# Substitutions in a minibinder against an Actinomycetes DUF4160 domain-containing protein

Target sequence: MGRRRVRRLTVASDRYLWSVSPNDTAPAVHLRKEGSRGELVVTFELGPGRFGPDGLLPSGMLMRTDGQVLNLNEPGVVRALLDQALAGGWAADDPTRTTLDGWDFFDAASIRP

Starting binder: SNELFEKVLEAMKKLMKEVKKLQTDPKKRRKVFSIIYKYVMKLAELKREGKVTEETAKEFLKELFKEIKKNLDPKVKKTLKELIEDFIKEQ

Backbone model:
Amino acid sequence: MGRRRVRRLTVASDRYLWSVSPNDTAPAVHLRKEGSRGELVVTFELGPGRFGPDGLLPSGMLMRTDGQVLNLNEPGVVRALLDQALAGGWAADDPTRTTLDGWDFFDAASIRP
Amino acid sequence: SNELFEKVLEAMKKLMKEVKKLQTDPKKRRKVFSIIYKYVMKLAELKREGKVTEETAKEFLKELFKEIKKNLDPKVKKTLKELIEDFIKEQ
Repeated sequence: MGRRRVRRLTVASDRYLWSVSPNDTAPAVHLRKEGSRGELVVTFELGPGRFGPDGLLPSGMLMRTDGQVLNLNEPGVVRALLDQALAGGWAADDPTRTTLDGWDFFDAASIRP
Repeated sequence: SNELFEKVLEAMKKLMKEVKKLQTDPKKRRKVFSIIYKYVMKLAELKREGKVTEETAKEFLKELFKEIKKNLDPKVKKTLKELIEDFIKEQ
């Protein structure tokens, strides 16, 4: 079990803590708004056409069959995932763990320069 | 094609698995991993450009092997060469 590094992301006046959870079958980004009790987990279950570390890519790297690549360690990528979750109604103050399928957000996150 | 792209990735996974299993020198092993990763990114680019064909897949794996073989122990080199030759025969 590896040690996760917690990093900060600022969106306007709000601060979020985030980390990448390495996993051979389902890499994930964990987010929590600082000062709030809710947790967001954006998971990327690997499988046909959905490739990840599993020895072939560095930790946090994802790839689709169309050749598009996403690096979960990039703050810009994490910001795009957060924006998608907020737009979809994630409530950071709700003291629950919300798990979302990150592949639904892949296009939005992958086109950020 | 998507099927061919995935077959090449699967072949690369098998190469990586054998290197992890059989290659003992950690410096050479890390060098081989970095090269395989570079080639995964090259393959992704070929796929985005619509250039993955049976001919380019075969040449791609031959070039990958050419670049990694000097960092492989003889037994590992033989094993990886056989895996690549098996892939080429199946195409």

All structures and changes in binding described here are computed predictions, not measurements.

## 1. E6G

Predicted affinity for the target is sharply reduced after E6G. In the starting design, which serves as the first template, E6 on helix 1 packs against target F51 and hydrogen-bonds to target T65. Glycine keeps no steady contact with the target. Losing both interactions probably explains the drop, and glycine may also loosen the helix.

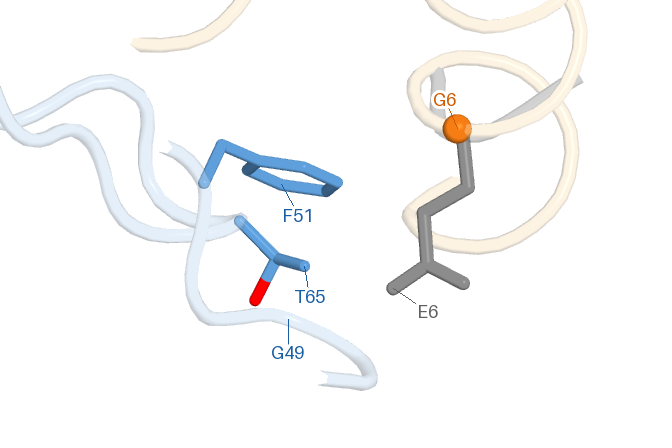
E6G beside target G49, F51 and T65, with the old side chain in gray, the new one in orange and target residues in blue. Dashes in these pictures mark polar contacts in a single prediction; the description keeps to bonds found in a majority of the models.

## 2. R48K

Where R48K is made, modelled affinity slips. R48, on helix 2, lies against target G67 and Q68 and hydrogen-bonds to the G67 backbone. Lysine keeps the charge and the packing but not the bond, and binder Y37, V40 and M41 also lose contacts. Arginine's reach and hydrogen-bonding guanidinium seem to matter more than charge alone.

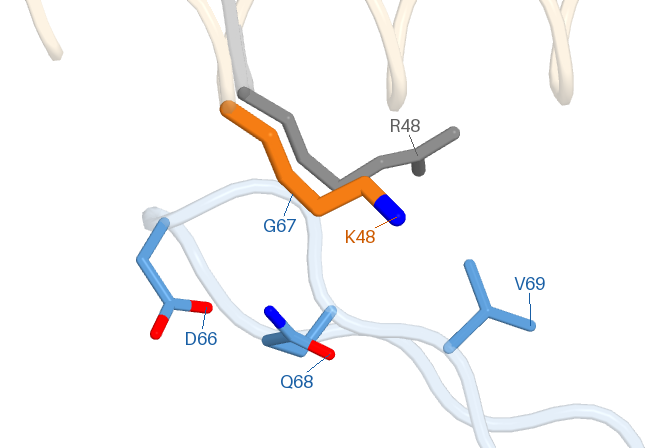
R48K with target D66, G67, Q68 and V69.

## 3. V40L

The binder with V40L is predicted to match the template. Valine on helix 2 rests on hydrophobic target residues L56, L57 and M63, which leucine only grazes despite being larger. Binder K13 gains a hydrogen bond to the target D54 backbone, perhaps offsetting the looser fit. V40 stays.

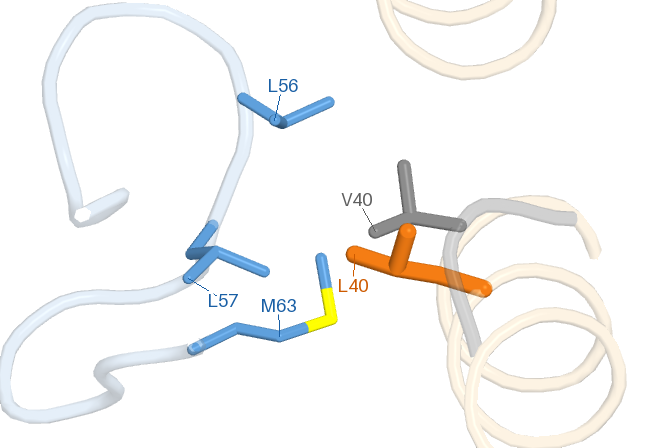
V40L with target L56, L57 and M63.

## 4. F5L

In terms of binding, F5L presumably makes the binder far inferior to the template. The F5 ring on helix 1 packs against target M63 and T65. The leucine variant has no reliably placed pose, so its contacts cannot be read. A smaller, branched side chain may be a poor replacement for the broad aromatic face.

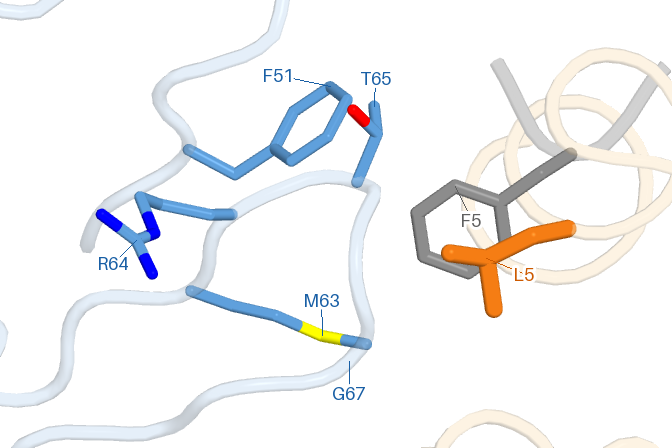
F5L with target F51, M63, R64, T65 and G67.

## 5. K47Q

K47Q is a predicted gain for binding. Lysine on helix 2 lies along the target's T65–D66–G67 turn without a hydrogen bond. Glutamine still packs on D66 and G67, and its amide bonds to the T65 backbone, a likely source of the gain. Binder M16 also comes into contact with target L56. This variant becomes the template.

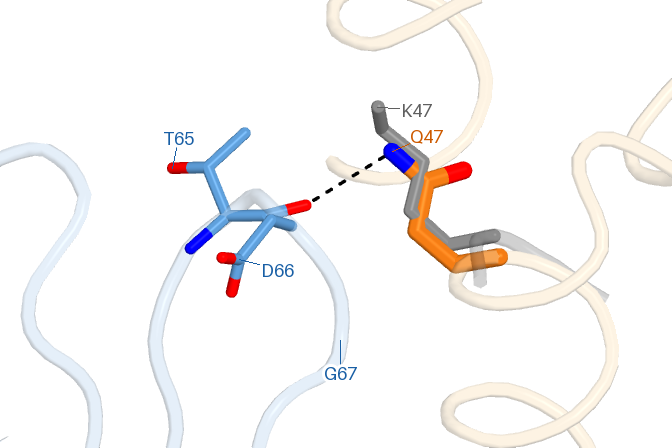
K47Q with target T65, D66 and G67.

## 6. Y37N

Computed affinity is essentially unchanged after Y37N. Tyrosine on helix 2 covers target L56, L57 and P58, while the smaller, polar asparagine reaches only P58. Binder L9 also loses touch with target L56. The ring's contacts apparently add little, and the template keeps Y37.

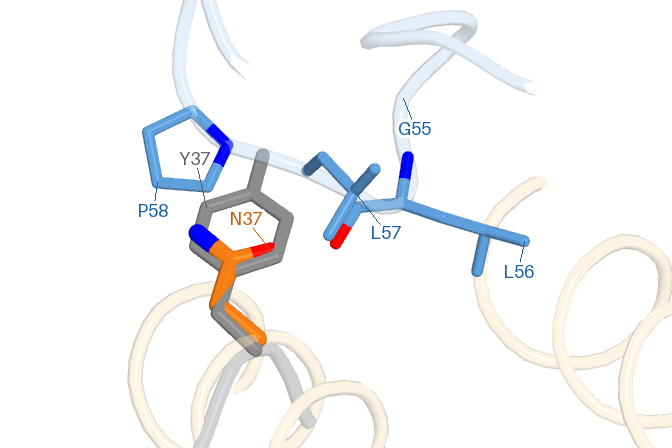
Y37N with target G55, L56, L57 and P58.

## 7. Y37A

With Y37A, predicted affinity is preserved. Alanine gives up the tyrosine's packing on target L56, L57 and P58, merely brushing L56, and binder L9 again loses its L56 contact. Together with the asparagine variant, this suggests that a residue can touch much of a loop without being needed there. The template is unchanged.

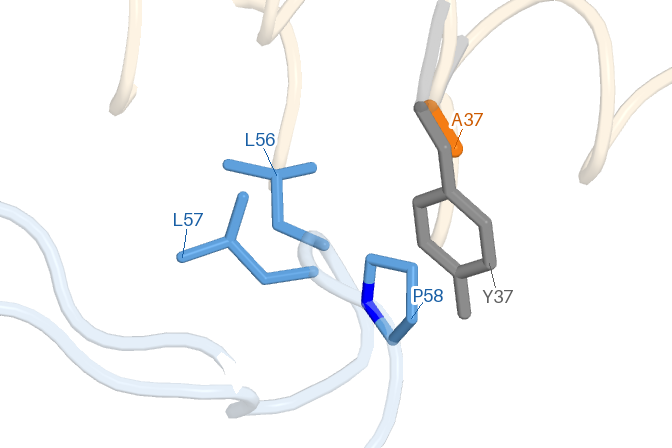
Y37A with target L56, L57 and P58.

## 8. A44G

The binder with A44G is expected to underperform the template by a wide margin. The A44 methyl on helix 2 sits against target G67, whose lack of a side chain allows a close approach. Binder G44 hardly meets target M63 or G67, while L9 loses target M63 and V40 loses target L56. The methyl probably both fills a tight space and steadies the helix.

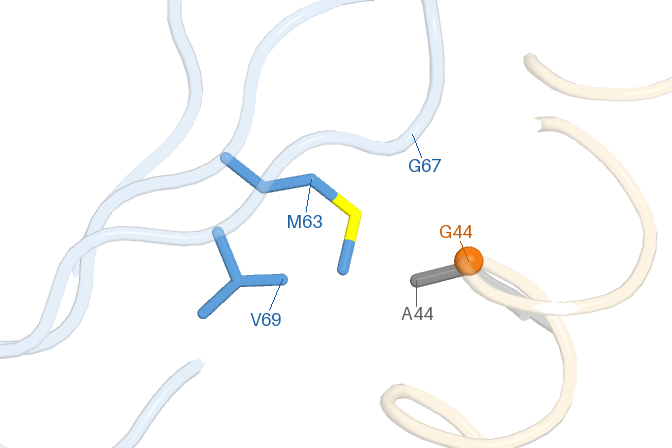
A44G with target M63, G67 and V69.

## 9. K13P

K13P presumably leaves the binder inferior to the template in binding. K13 on helix 1 forms a salt bridge with target D54 in the starting design, but only skims D54, G55 and L56 in this template. Proline packs on target L56, while binder Y37 and V40 lose contacts with the same loop. Proline lacks the backbone NH a helix needs, so distortion is a plausible cause, alongside the lost charge.

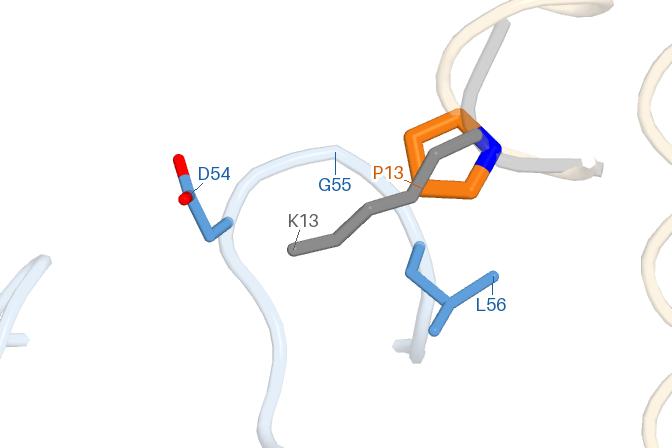
K13P with target D54, G55 and L56.

## 10. F5H

F5H is a large loss for modelled binding. Histidine keeps the contact with target T65 and adds a hydrogen bond to its backbone, but leaves target M63. Binder Y37 and M41 also lose packing. The new bond does not appear to compensate for replacing a large, nonpolar ring.

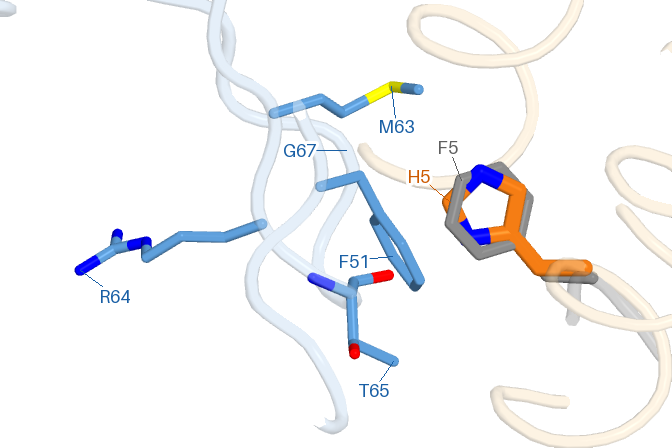
F5H with target F51, M63, R64, T65 and G67.

## 11. M16K

Predicted affinity after M16K is about the same. Methionine on helix 1 packs on target L56, whereas lysine lies against target G55 and hydrogen-bonds to its backbone. Binder M12 picks up L56, but Y37 loses target L56 and L57, and V40 loses L57. Gains and losses may cancel, and the substitution is not kept.

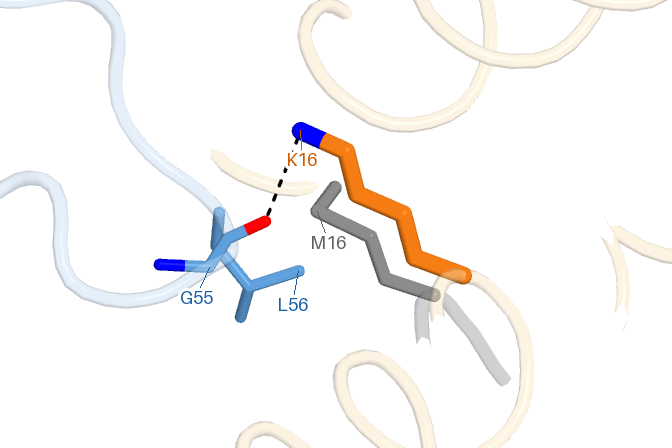
M16K with target G55 and L56.

## 12. M16S

Where M16S is made, computed affinity climbs. Serine trades methionine's packing on target L56 for a hydrogen bond to the target G55 backbone. Binder Y37 gains target M61, while L9 and Y37 lose L56. Lysine also bonds to G55, so the bond alone is an incomplete explanation. Serine may form it with less crowding and less flexibility to give up. The template now carries K47Q+M16S.

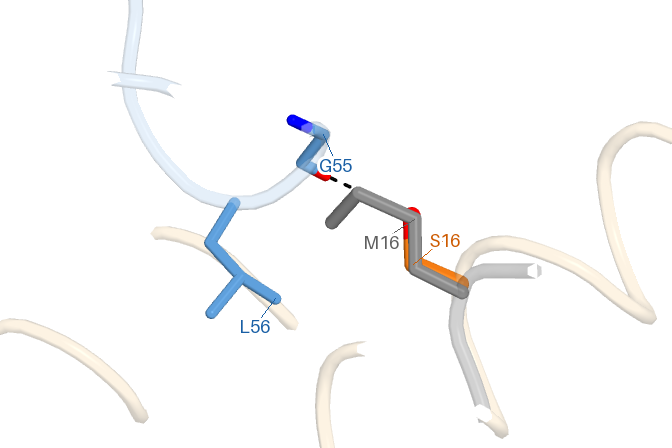
M16S with target G55 and L56.

## 13. L9F

The binder with L9F is predicted to underperform the template. Leucine on helix 1 packs on target F51 and M63. Phenylalanine keeps both and adds target L56, while binder V40 loses target L57. The contacts do not clearly explain the decline, though the ring may be too bulky for this spot.

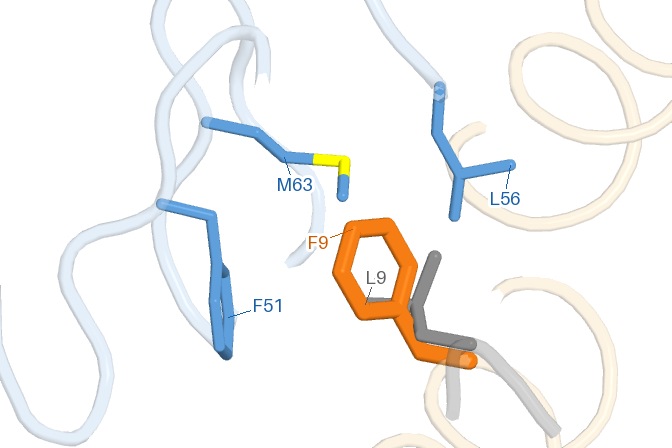
L9F with target F51, L56 and M63.

## 14. V40M

For binding the target, V40M presumably makes the binder inferior to the template. Methionine retains valine's contacts with target L56 and L57 and extends to M63, but binder K13 loses its packing on target D54 and Y37 loses L57. Leucine is tolerated here, so the cost may lie in methionine's length and flexibility.

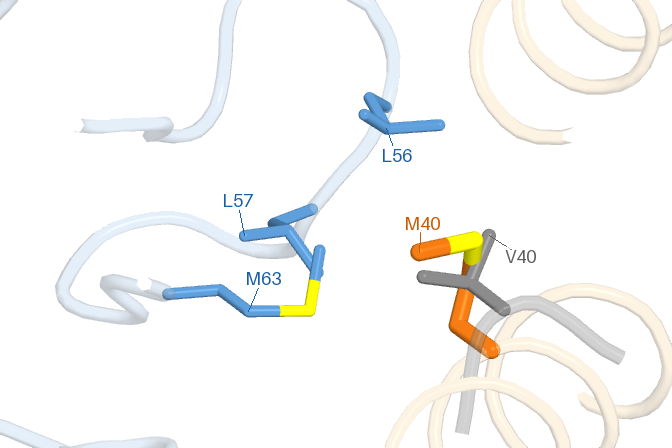
V40M with target L56, L57 and M63.

## 15. N2H

N2H is binding-neutral in the prediction. Asparagine at the start of helix 1 rests on target T65. Histidine does too and adds a hydrogen bond to it, while binder E6 loses its own bond to T65. One partner seems simply to replace another, and N2 stays.

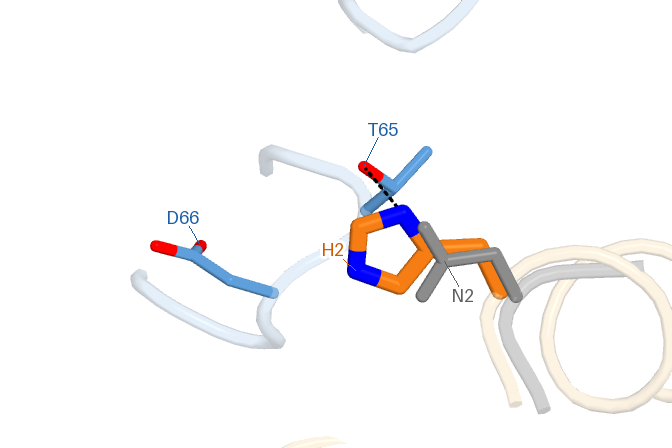
N2H with target T65 and D66.

## 16. F5Q

Modelled affinity is reduced after F5Q. Glutamine keeps phenylalanine's contact with target T65 but not with M63. Binder E6, Q47 and R48 lose some packing, while L9 and S16 gain some. The decline is milder than with leucine or histidine, on earlier templates, but again suggests that this site prefers the phenyl ring.

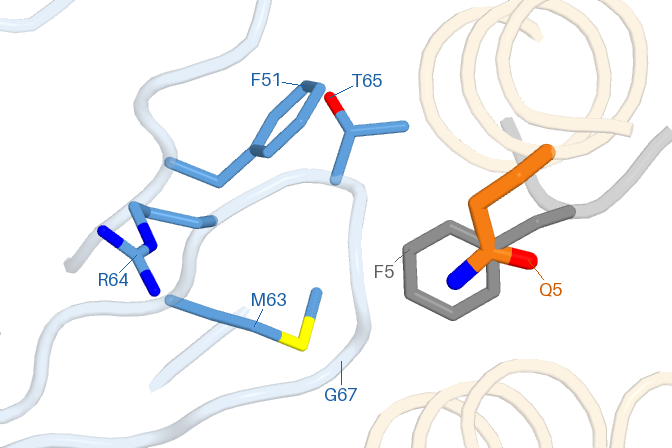
F5Q with target F51, M63, R64, T65 and G67.

## 17. Q47S

With Q47S, expected affinity slips. Serine preserves the hydrogen bond to the target T65 backbone but loses glutamine's packing on target D66 and G67. New contacts from binder F5, E6 and L9 do not make up for it. Position 47 seems to need both the bond, which lysine lacks, and the length, which serine lacks.

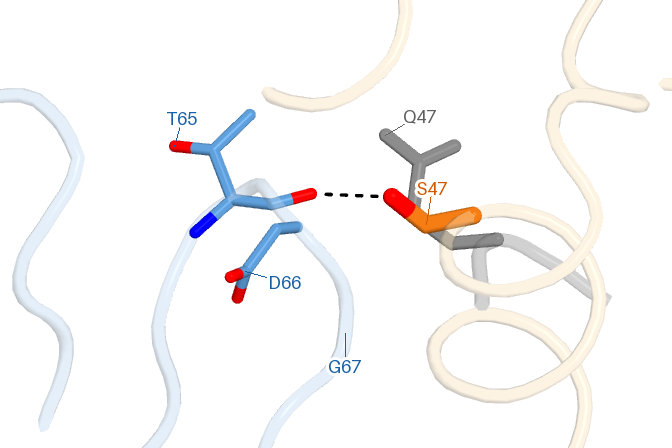
Q47S with target T65, D66 and G67.

## The best design

The best design carries M16S+K47Q. It is predicted to bind far better than the starting binder, with a confidently modelled interface.

Final binder: SNELFEKVLEAMKKLSKEVKKLQTDPKKRRKVFSIIYKYVMKLAELQREGKVTEETAKEFLKELFKEIKKNLDPKVKKTLKELIEDFIKEQ

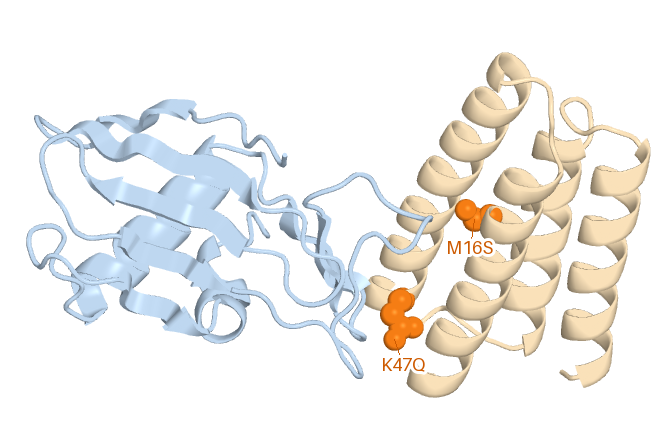
The final complex, with the target in pale blue, the binder in pale orange and the side chains changed from the start as orange spheres.

## What this target wants

The predictions favor a close-fitting hydrophobic center with hydrogen bonds around it. On the binder, that means phenylalanine at 5 against target M63 and T65, leucine at 9 against target F51 and M63, valine or leucine at 40 by target L56 and L57, and alanine at 44 against target G67. Binder M41 packs on target M61 and V69, but its importance is untested.

Around this center, the predictions favor glutamate at 6, bonded to target T65, and three binder side chains that bond to the target's backbone: S16 to G55, Q47 to T65 and R48 to G67. Binder K13 makes a salt bridge with target D54 in the final model. Position 37 tolerates asparagine or alanine, and position 2 tolerates histidine.

The predictions disfavor glycine or proline at the helical positions tested, any of the replacements tried for F5, phenylalanine at 9, methionine at 40, serine or lysine at 47, and lysine at 48. An added contact or hydrogen bond does not by itself raise predicted affinity, and seems most useful when the side chain's size also fits the site.